Designing a minibinder against a bacterial monooxygenase

The target is a bacterial monooxygenase, or possibly one domain of it. The site comprises a loop from Ser15 to Pro18, a helical stretch from Ala21 to Asp33, and a second helix with its adjoining loop, from Lys72 to Ile82.

Target sequence: MMAHMNTIVVFEFPSSGPYGAEAEAAYADLAQDIASEKDLVLKVWTEDPSRQVAGGVYLFTSEEAADTYIEKHSNRLGGFGITDIKAVKYQVNDGLSAVDHAVLSR

The starting binder has 76 residues and meets the site with two helices.

Starting sequence: DEEEYADLTPEQREKLRKFRRQMEIRLRGFVAWDLNQLKKDPDATPEDYREALESGERMAKSLRAAVELYVERLRQ

All structures here are predicted, and every binding outcome is computed from them rather than measured. Each round makes substitutions in the current lead, the best binder so far.

Round 1 tests p.Phe30Tyr + p.Asp34Lys + p.Ser62Gly. Binder Phe30 rests against target Leu30 and Phe80, Asp34 has no steady contact, and Ser62 lies on target Ala25 and Ala26, hydrogen bonding to the Ala25 backbone. The model suggests these changes make a tighter binder, which becomes the current lead. Tyr30 keeps the packing, Gly62 only grazes target Ala26, and Lys34 forms a salt bridge with target Asp33. Replacing a like charge with an opposite one plausibly helps, though no substitution is isolated.

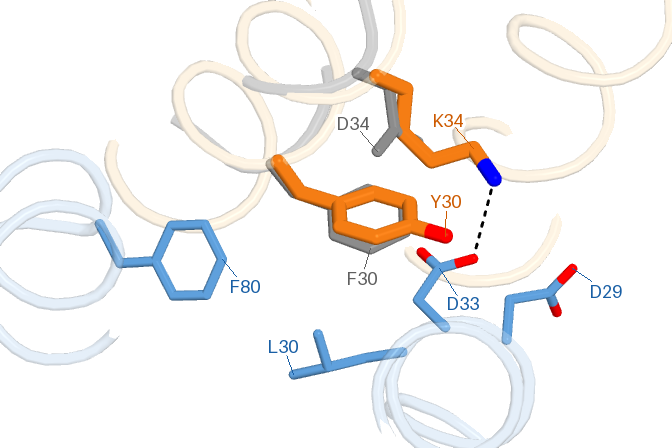
Substitutions p.Phe30Tyr + p.Asp34Lys near target Asp29, Leu30, Asp33 and Phe80, with old side chains gray, new ones orange and target residues blue. These views use one predicted model apiece and draw its polar contacts as dashes; the description keeps to bonds found in a majority of the models.

Round 2 tests p.Arg13Lys + p.Val71Ala, at positions without steady target contact. From what the model says, the pair likely has no effect on binding, so the lead stays. Neither new residue engages the target, although some contacts shift elsewhere.

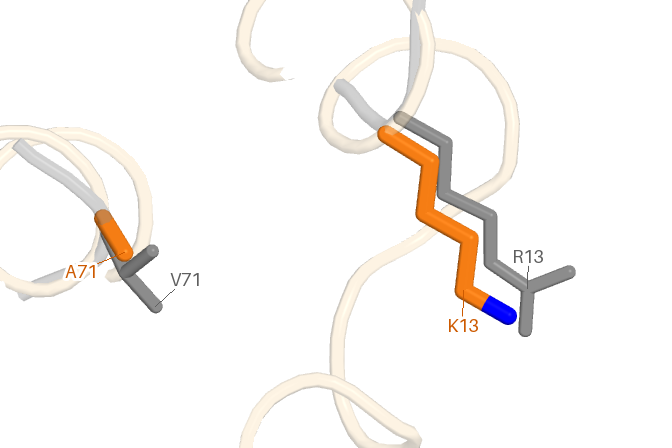
Substitutions p.Arg13Lys + p.Val71Ala, with no target residue close enough to draw.

Round 3 tests p.Tyr30His + p.Arg58Tyr. Binder Tyr30 packs against target Leu30 and Phe80, and Arg58, on the second helix, forms a salt bridge with target Asp29. The predicted binding outlook is negative, and both are dropped. His30 hydrogen bonds to target Asp29 but loses Leu30, while Tyr58 merely leans on Asp29. Less hydrophobic cover, the missing charge pair, or both may be responsible.

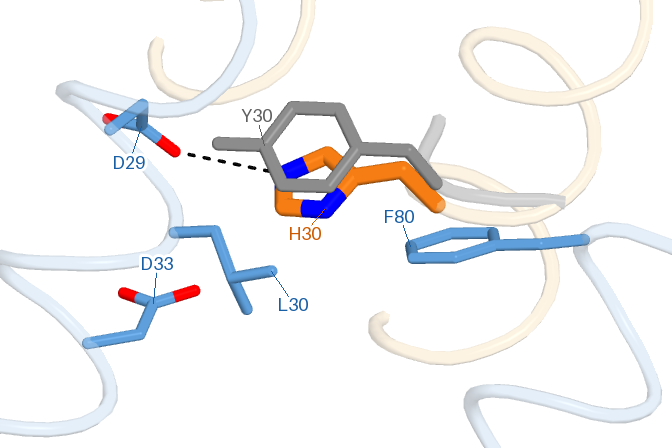
Substitution p.Tyr30His near target Asp29, Leu30, Asp33 and Phe80.

Round 4 tests p.Trp33Phe + p.Leu63His. Binder Trp33 touches target Asp33 and Arg76, while Leu63 touches target Pro18, Ala26 and Tyr27. This binder is predicted to outbind the current lead and replaces it. Phe33 lies against target Lys72, Asn75 and Arg76, His63 retains only Ala26, and binder Gln22 gains hydrogen bonds to the target loop. The smaller ring at position 33 may sit better among those long side chains, but either substitution could contribute.

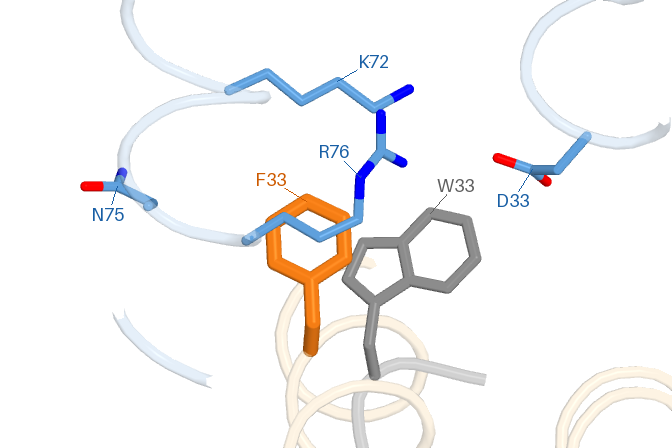
Substitution p.Trp33Phe near target Asp33, Lys72, Asn75 and Arg76.

Round 5 tests p.Gln22Ala + p.Arg26Asn + p.Lys34Gln, all on the first helix. Binder Gln22 hydrogen bonds to target Ser16 and the Gly17 backbone. Arg26 bonds to that backbone and to target Tyr27 while lying on Phe80, and Lys34 pairs with target Asp33. The modelled interface binds far worse, and the variant is rejected. Ala22 and Gln34 make no steady contact, and Asn26 only packs against target Tyr27 and Phe80. Losing so many polar links together probably explains the drop.

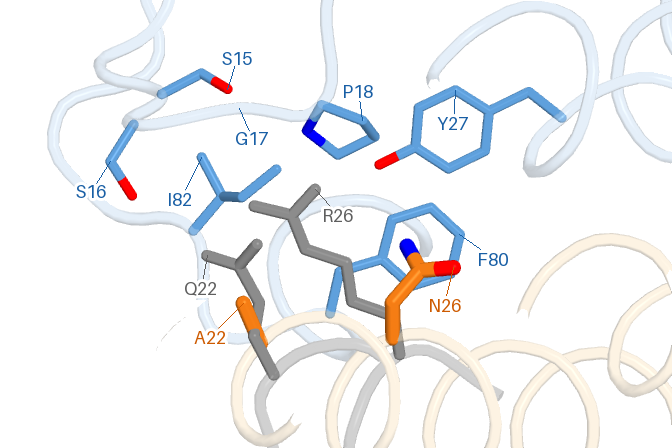
Substitutions p.Arg26Asn + p.Gln22Ala near target Ser16, Gly17, Tyr27 and Phe80.

Round 6 tests p.Arg26Ile + p.His63Trp + p.Leu69Asn. Binder Arg26 links target Gly17, Tyr27 and Phe80, His63 touches target Ala26, and Leu69 covers target Ala21 and Glu22. The set is predicted to make a much looser binder and is discarded. Ile26 scarcely reaches target Tyr27, Trp63 spreads over Pro18, Ala26 and Tyr27, and Asn69 hydrogen bonds to Glu22. The binder shifts on the target and its Gln22 loses its hydrogen bonds. The missing arginine or the bulky tryptophan could drive that movement.

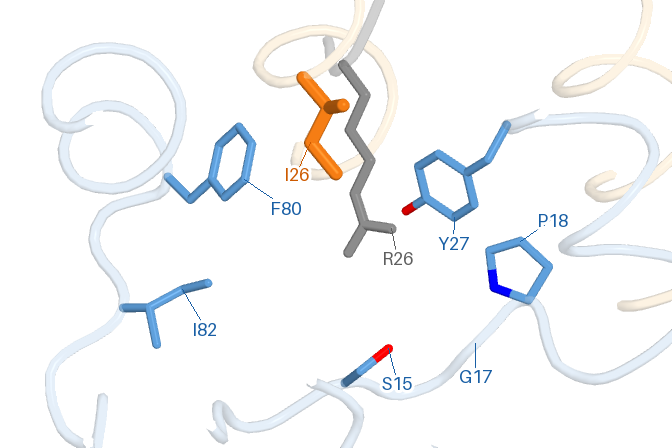
Substitution p.Arg26Ile near target Gly17, Pro18, Tyr27 and Phe80.

Round 7 tests p.Met59Phe + p.His63Ile, on the second helix. Binder Met59 brushes target Ala26, Tyr27, Asp29 and Leu30, and His63 rests on Ala26. According to the model, the pair likely enhances binding, and it enters the current lead. Phe59 packs against target Tyr27, while Ile63 only skims Ala26. A nonpolar side chain may suit this hydrophobic patch better than histidine, though the contacts say little about why.

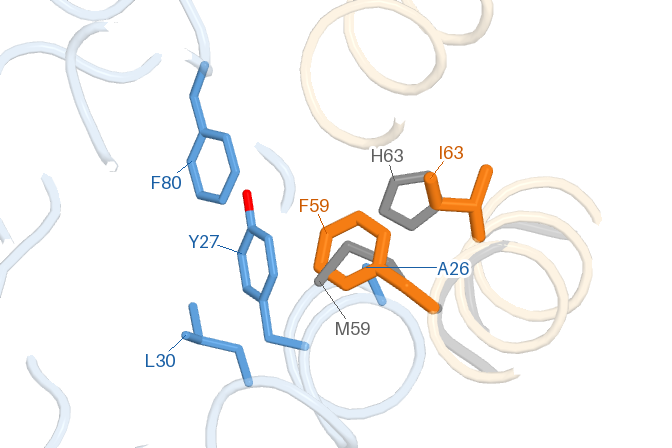
Substitutions p.Met59Phe + p.His63Ile near target Ala26, Tyr27, Leu30 and Phe80.

Round 8 tests p.Arg13Lys + p.Glu14Arg, where neither original residue holds a target contact. The computed outlook is neutral, leaving the lead unchanged. Both replacements remain off the interface, which probably makes even a charge reversal harmless.

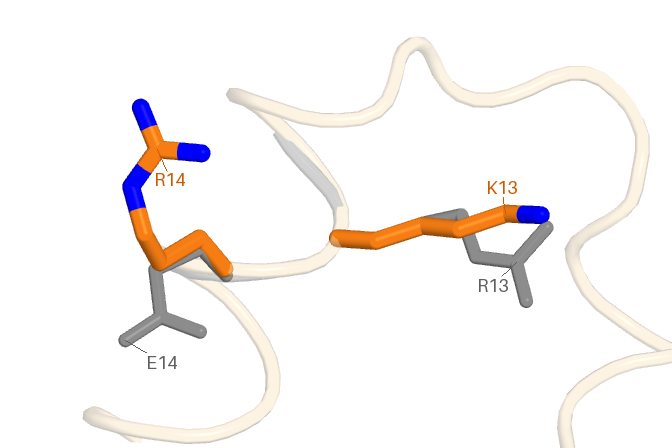
Substitutions p.Arg13Lys + p.Glu14Arg, with no target residue within drawing range.

Round 9 tests p.Lys39Arg + p.Phe59Met + p.Ala65Arg. Binder Lys39 has no steady partner, Phe59 touches target Tyr27, and Ala65 grazes target Ala25. This binder is expected to match the current lead and is not kept. Arg39 stays free, Arg65 rests on target Ala25, and Met59 still meets Tyr27, suggesting that position 59 need not be aromatic.

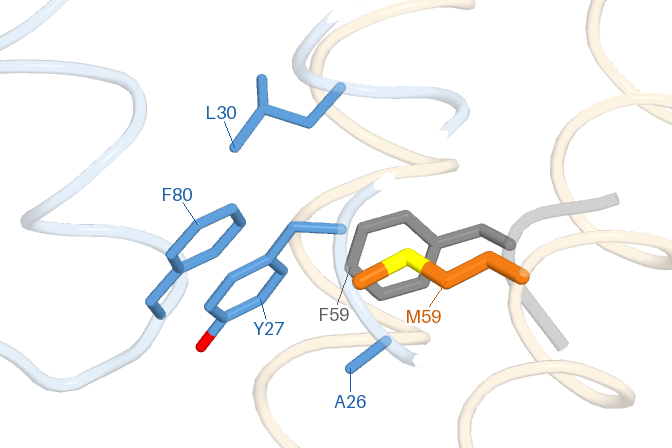
Substitution p.Phe59Met near target Ala26, Tyr27, Leu30 and Phe80.

Round 10 tests p.Phe19His + p.Ile63Glu. Binder Phe19 lies on target Pro18, and Ile63 lightly touches target Ala26. The interface is predicted to bind far worse, so neither is retained. His19 loses the proline contact, and Glu63 hardly meets target Ala25 and Ala26. Both put polar groups beside nonpolar surface, where shedding water probably costs more than it returns.

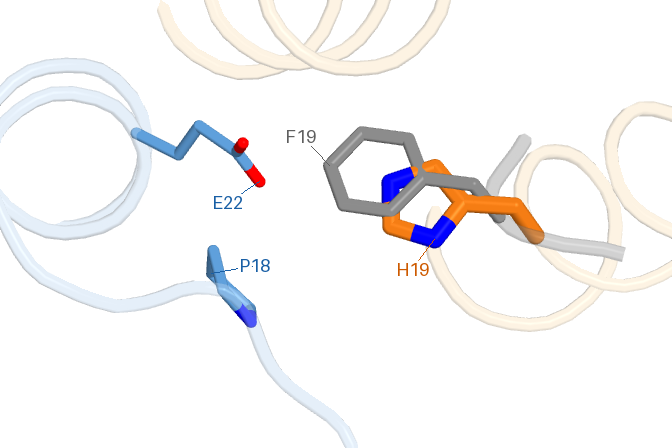
Substitution p.Phe19His near target Pro18 and Glu22.

Round 11 tests p.Arg50Glu + p.Glu72Ala, at second-helix positions with no lasting target contact. The pair makes the binder neither tighter nor looser in the model, and the lead stands. The new residues also miss the target, so their charge seems unimportant.

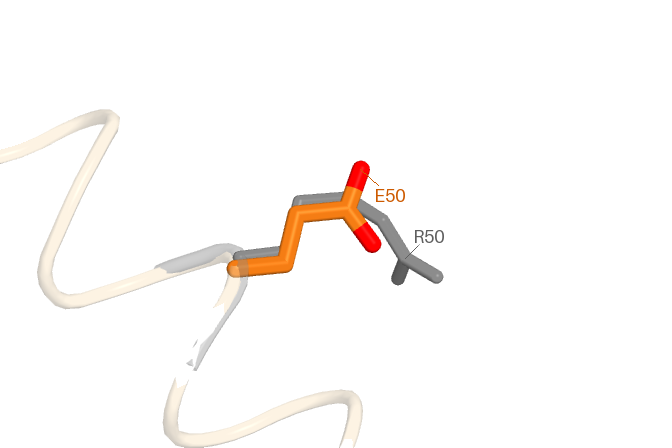
Substitution p.Arg50Glu, with no target residue close enough to draw.

Round 12 tests p.Glu14Arg + p.Phe59Met. Binder Glu14 is off the interface, and Phe59 sits against target Tyr27. The model indicates no likely effect on binding, and the lead is kept. Arg14 finds no partner, and Met59 again packs against target Tyr27. Since position 14 appears indifferent, the gain in round 7 probably owes more to Ile63 than to Phe59.

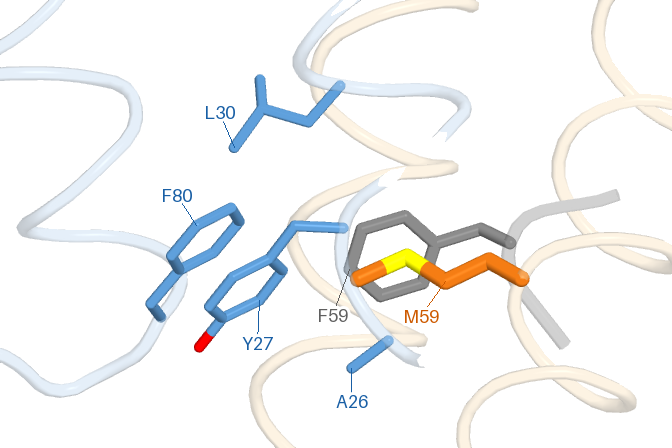
Substitution p.Phe59Met beside target Ala26, Tyr27, Leu30 and Phe80.

Round 13 tests p.Glu47Ala + p.Glu57Asp, replacing glutamates that make no steady target contact. The predicted outlook is neutral, and neither is adopted. The shorter side chains likewise leave the target untouched.

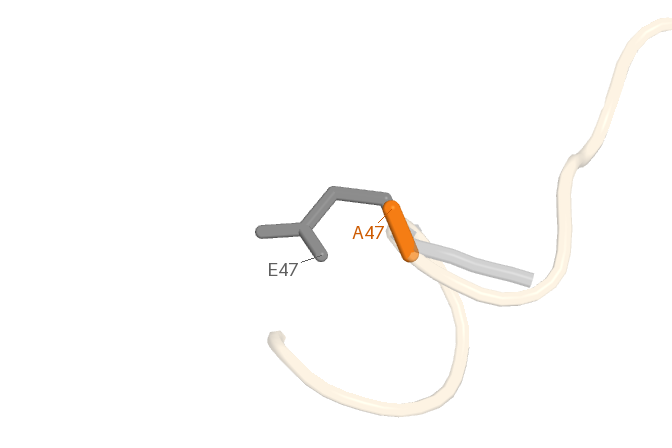
Substitution p.Glu47Ala, with no target residue within drawing range.

Round 14 tests p.Ile25Met + p.Gly29Thr. Binder Ile25 skims target Gly79, Phe80 and Gly81, and Gly29 just reaches Gly79. In the prediction this binder matches the current lead, which stays. Both new residues pack against target Phe80, and Thr29 hydrogen bonds to the Gly79 backbone. However, binder Gln22 loses its bond to target Ser16, so gains and losses may cancel.

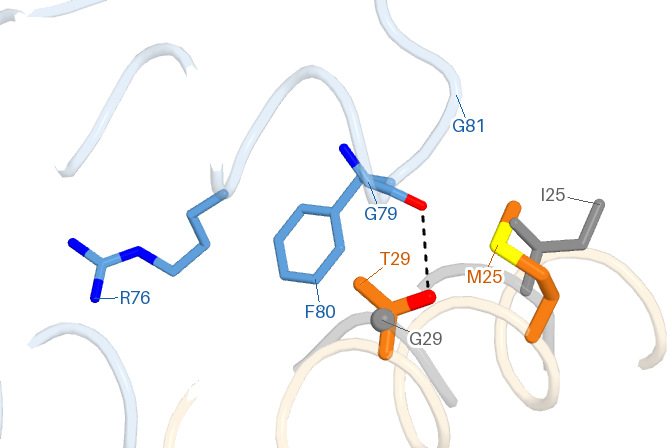
Substitutions p.Gly29Thr + p.Ile25Met near target Arg76, Gly79, Phe80 and Gly81.

Round 15 tests p.Ala65Lys + p.Val67Thr. Binder Ala65 grazes target Ala25, and Val67 has no steady contact. The modelled interface binds no differently, so the pair is set aside. Thr67 remains free, and Lys65 rests on target Ala25, a small contact that apparently adds little.

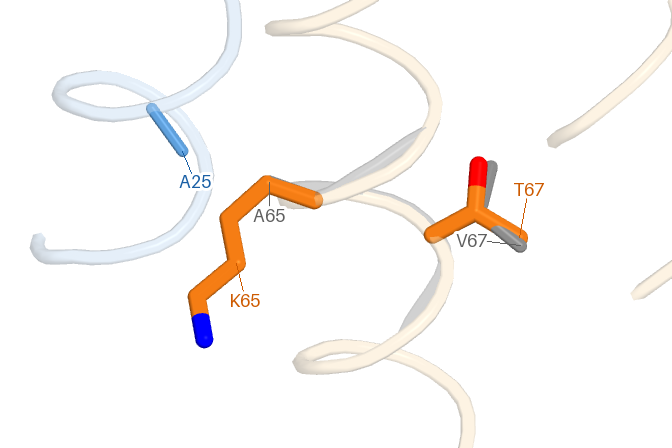
Substitutions p.Ala65Lys + p.Val67Thr near target Ala25.

Round 16 tests p.Phe33Tyr + p.Tyr70Leu. Binder Phe33 lies against target Lys72, Asn75 and Arg76, and Tyr70 against target Glu22. The pair is predicted to make a looser binder and is dropped. Tyr33 loses target Asn75, and Leu70 scarcely reaches Glu22. The added hydroxyl may fit poorly, or position 70 may need a ring's broad face.

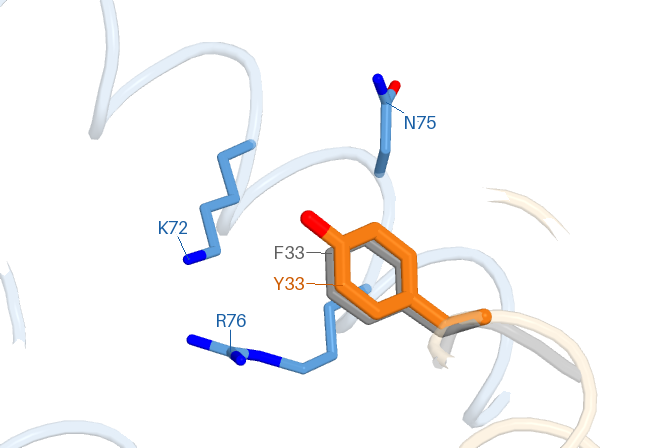
Substitution p.Phe33Tyr near target Lys72, Asn75 and Arg76.

Round 17 tests p.Arg26Tyr + p.Gly62Ser. Binder Arg26 hydrogen bonds to target Gly17 and Tyr27 and lies on Phe80, while Gly62 brushes target Ala25 and Ala26. From what the model says, binding likely diminishes greatly, and the lead stays. Tyr26 packs against target Tyr27 and Phe80 without either hydrogen bond, and Ser62 meets Ala26. Asparagine, isoleucine and tyrosine all forfeit those bonds, suggesting that arginine's long reach and hydrogen donors matter, although it is never replaced alone.

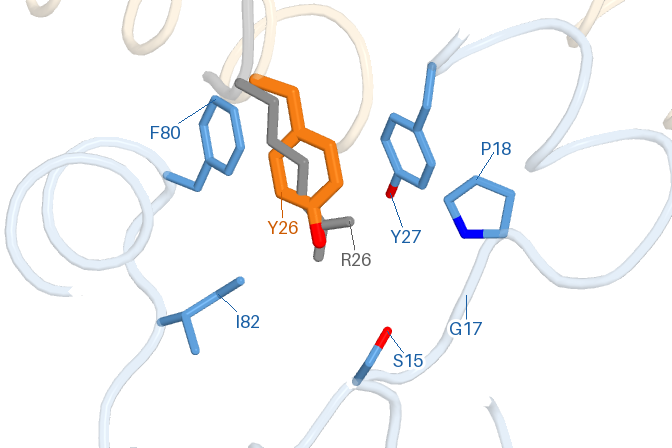
Substitution p.Arg26Tyr near target Gly17, Pro18, Tyr27 and Phe80.

Round 18 tests p.Glu14Arg + p.Val67Thr + p.Tyr70Phe. Of the original residues, only Tyr70 contacts the target, at Glu22. The computed outlook is neutral, and nothing is carried forward. Phe70 keeps that contact and the other two make none, so the tyrosine hydroxyl appears dispensable.

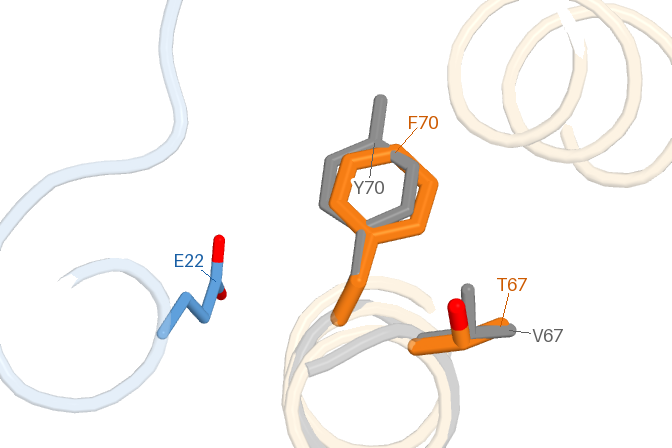
Substitutions p.Tyr70Phe + p.Val67Thr near target Glu22.

Round 19 tests p.Tyr5Phe + p.Ala65Arg + p.Tyr70Phe. Binder Tyr5 sits in a loop off the interface, Ala65 grazes target Ala25, and Tyr70 rests on target Glu22. This binder is predicted to match the current lead and does not replace it. Phe5 stays free, Arg65 meets target Ala25, and Phe70 covers Glu22, again suggesting that either ring serves.

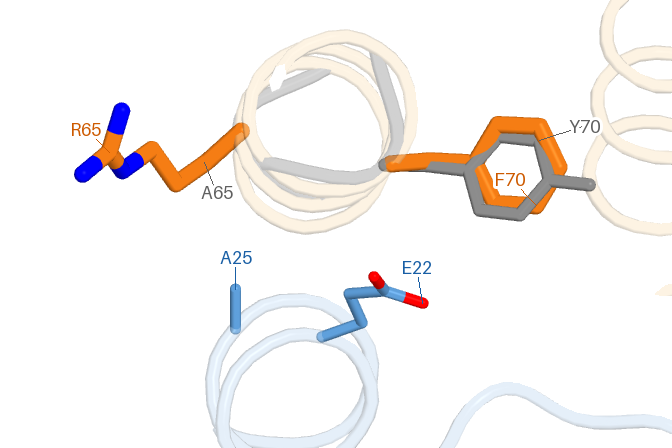
Substitutions p.Tyr70Phe + p.Ala65Arg near target Glu22 and Ala25.

The best design is the lead from round 7, which differs from the start by p.Phe30Tyr + p.Trp33Phe + p.Asp34Lys + p.Met59Phe + p.Ser62Gly + p.Leu63Ile. It is predicted to bind far better than the starting binder, with a confidently modelled interface.

Final sequence: DEEEYADLTPEQREKLRKFRRQMEIRLRGYVAFKLNQLKKDPDATPEDYREALESGERFAKGIRAAVELYVERLRQ

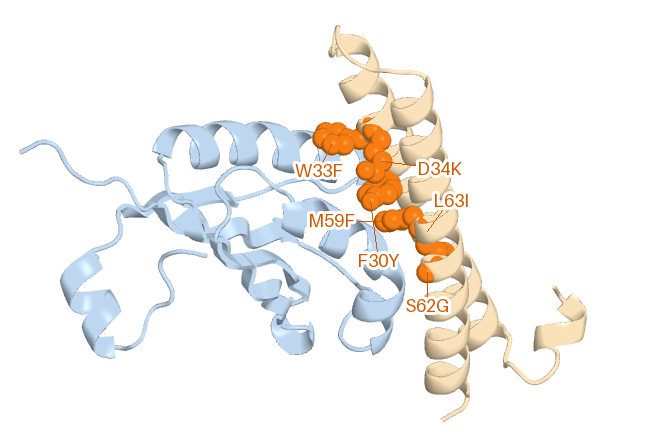
The final complex, with the target pale blue, the binder pale orange and side chains that differ from the start as orange spheres.

On the binder's first helix, the predictions favor Arg26 bonding to target Gly17 and Tyr27, Gln22 reaching target Ser16, and nonpolar Phe19 and Met23 over target Pro18. They also favor Tyr30 against target Leu30 and Phe80, Phe33 against target Lys72, Asn75 and Arg76, and Lys34 opposite target Asp33.

On the second helix, they favor Arg58 paired with target Asp29, phenylalanine or methionine at 59 against target Tyr27, glycine at 62 and isoleucine at 63. Around target Glu22, the favored design places Leu69, an aromatic ring at 70 and a salt bridge from Arg73.

Because substitutions come in groups, individual preferences remain inferences. Still, the predictions argue against replacing binder Arg26, giving up the salt bridges to target Asp29 and Asp33, or combining histidine at 19 with glutamate at 63. The changes tried away from the interface bring no predicted gain.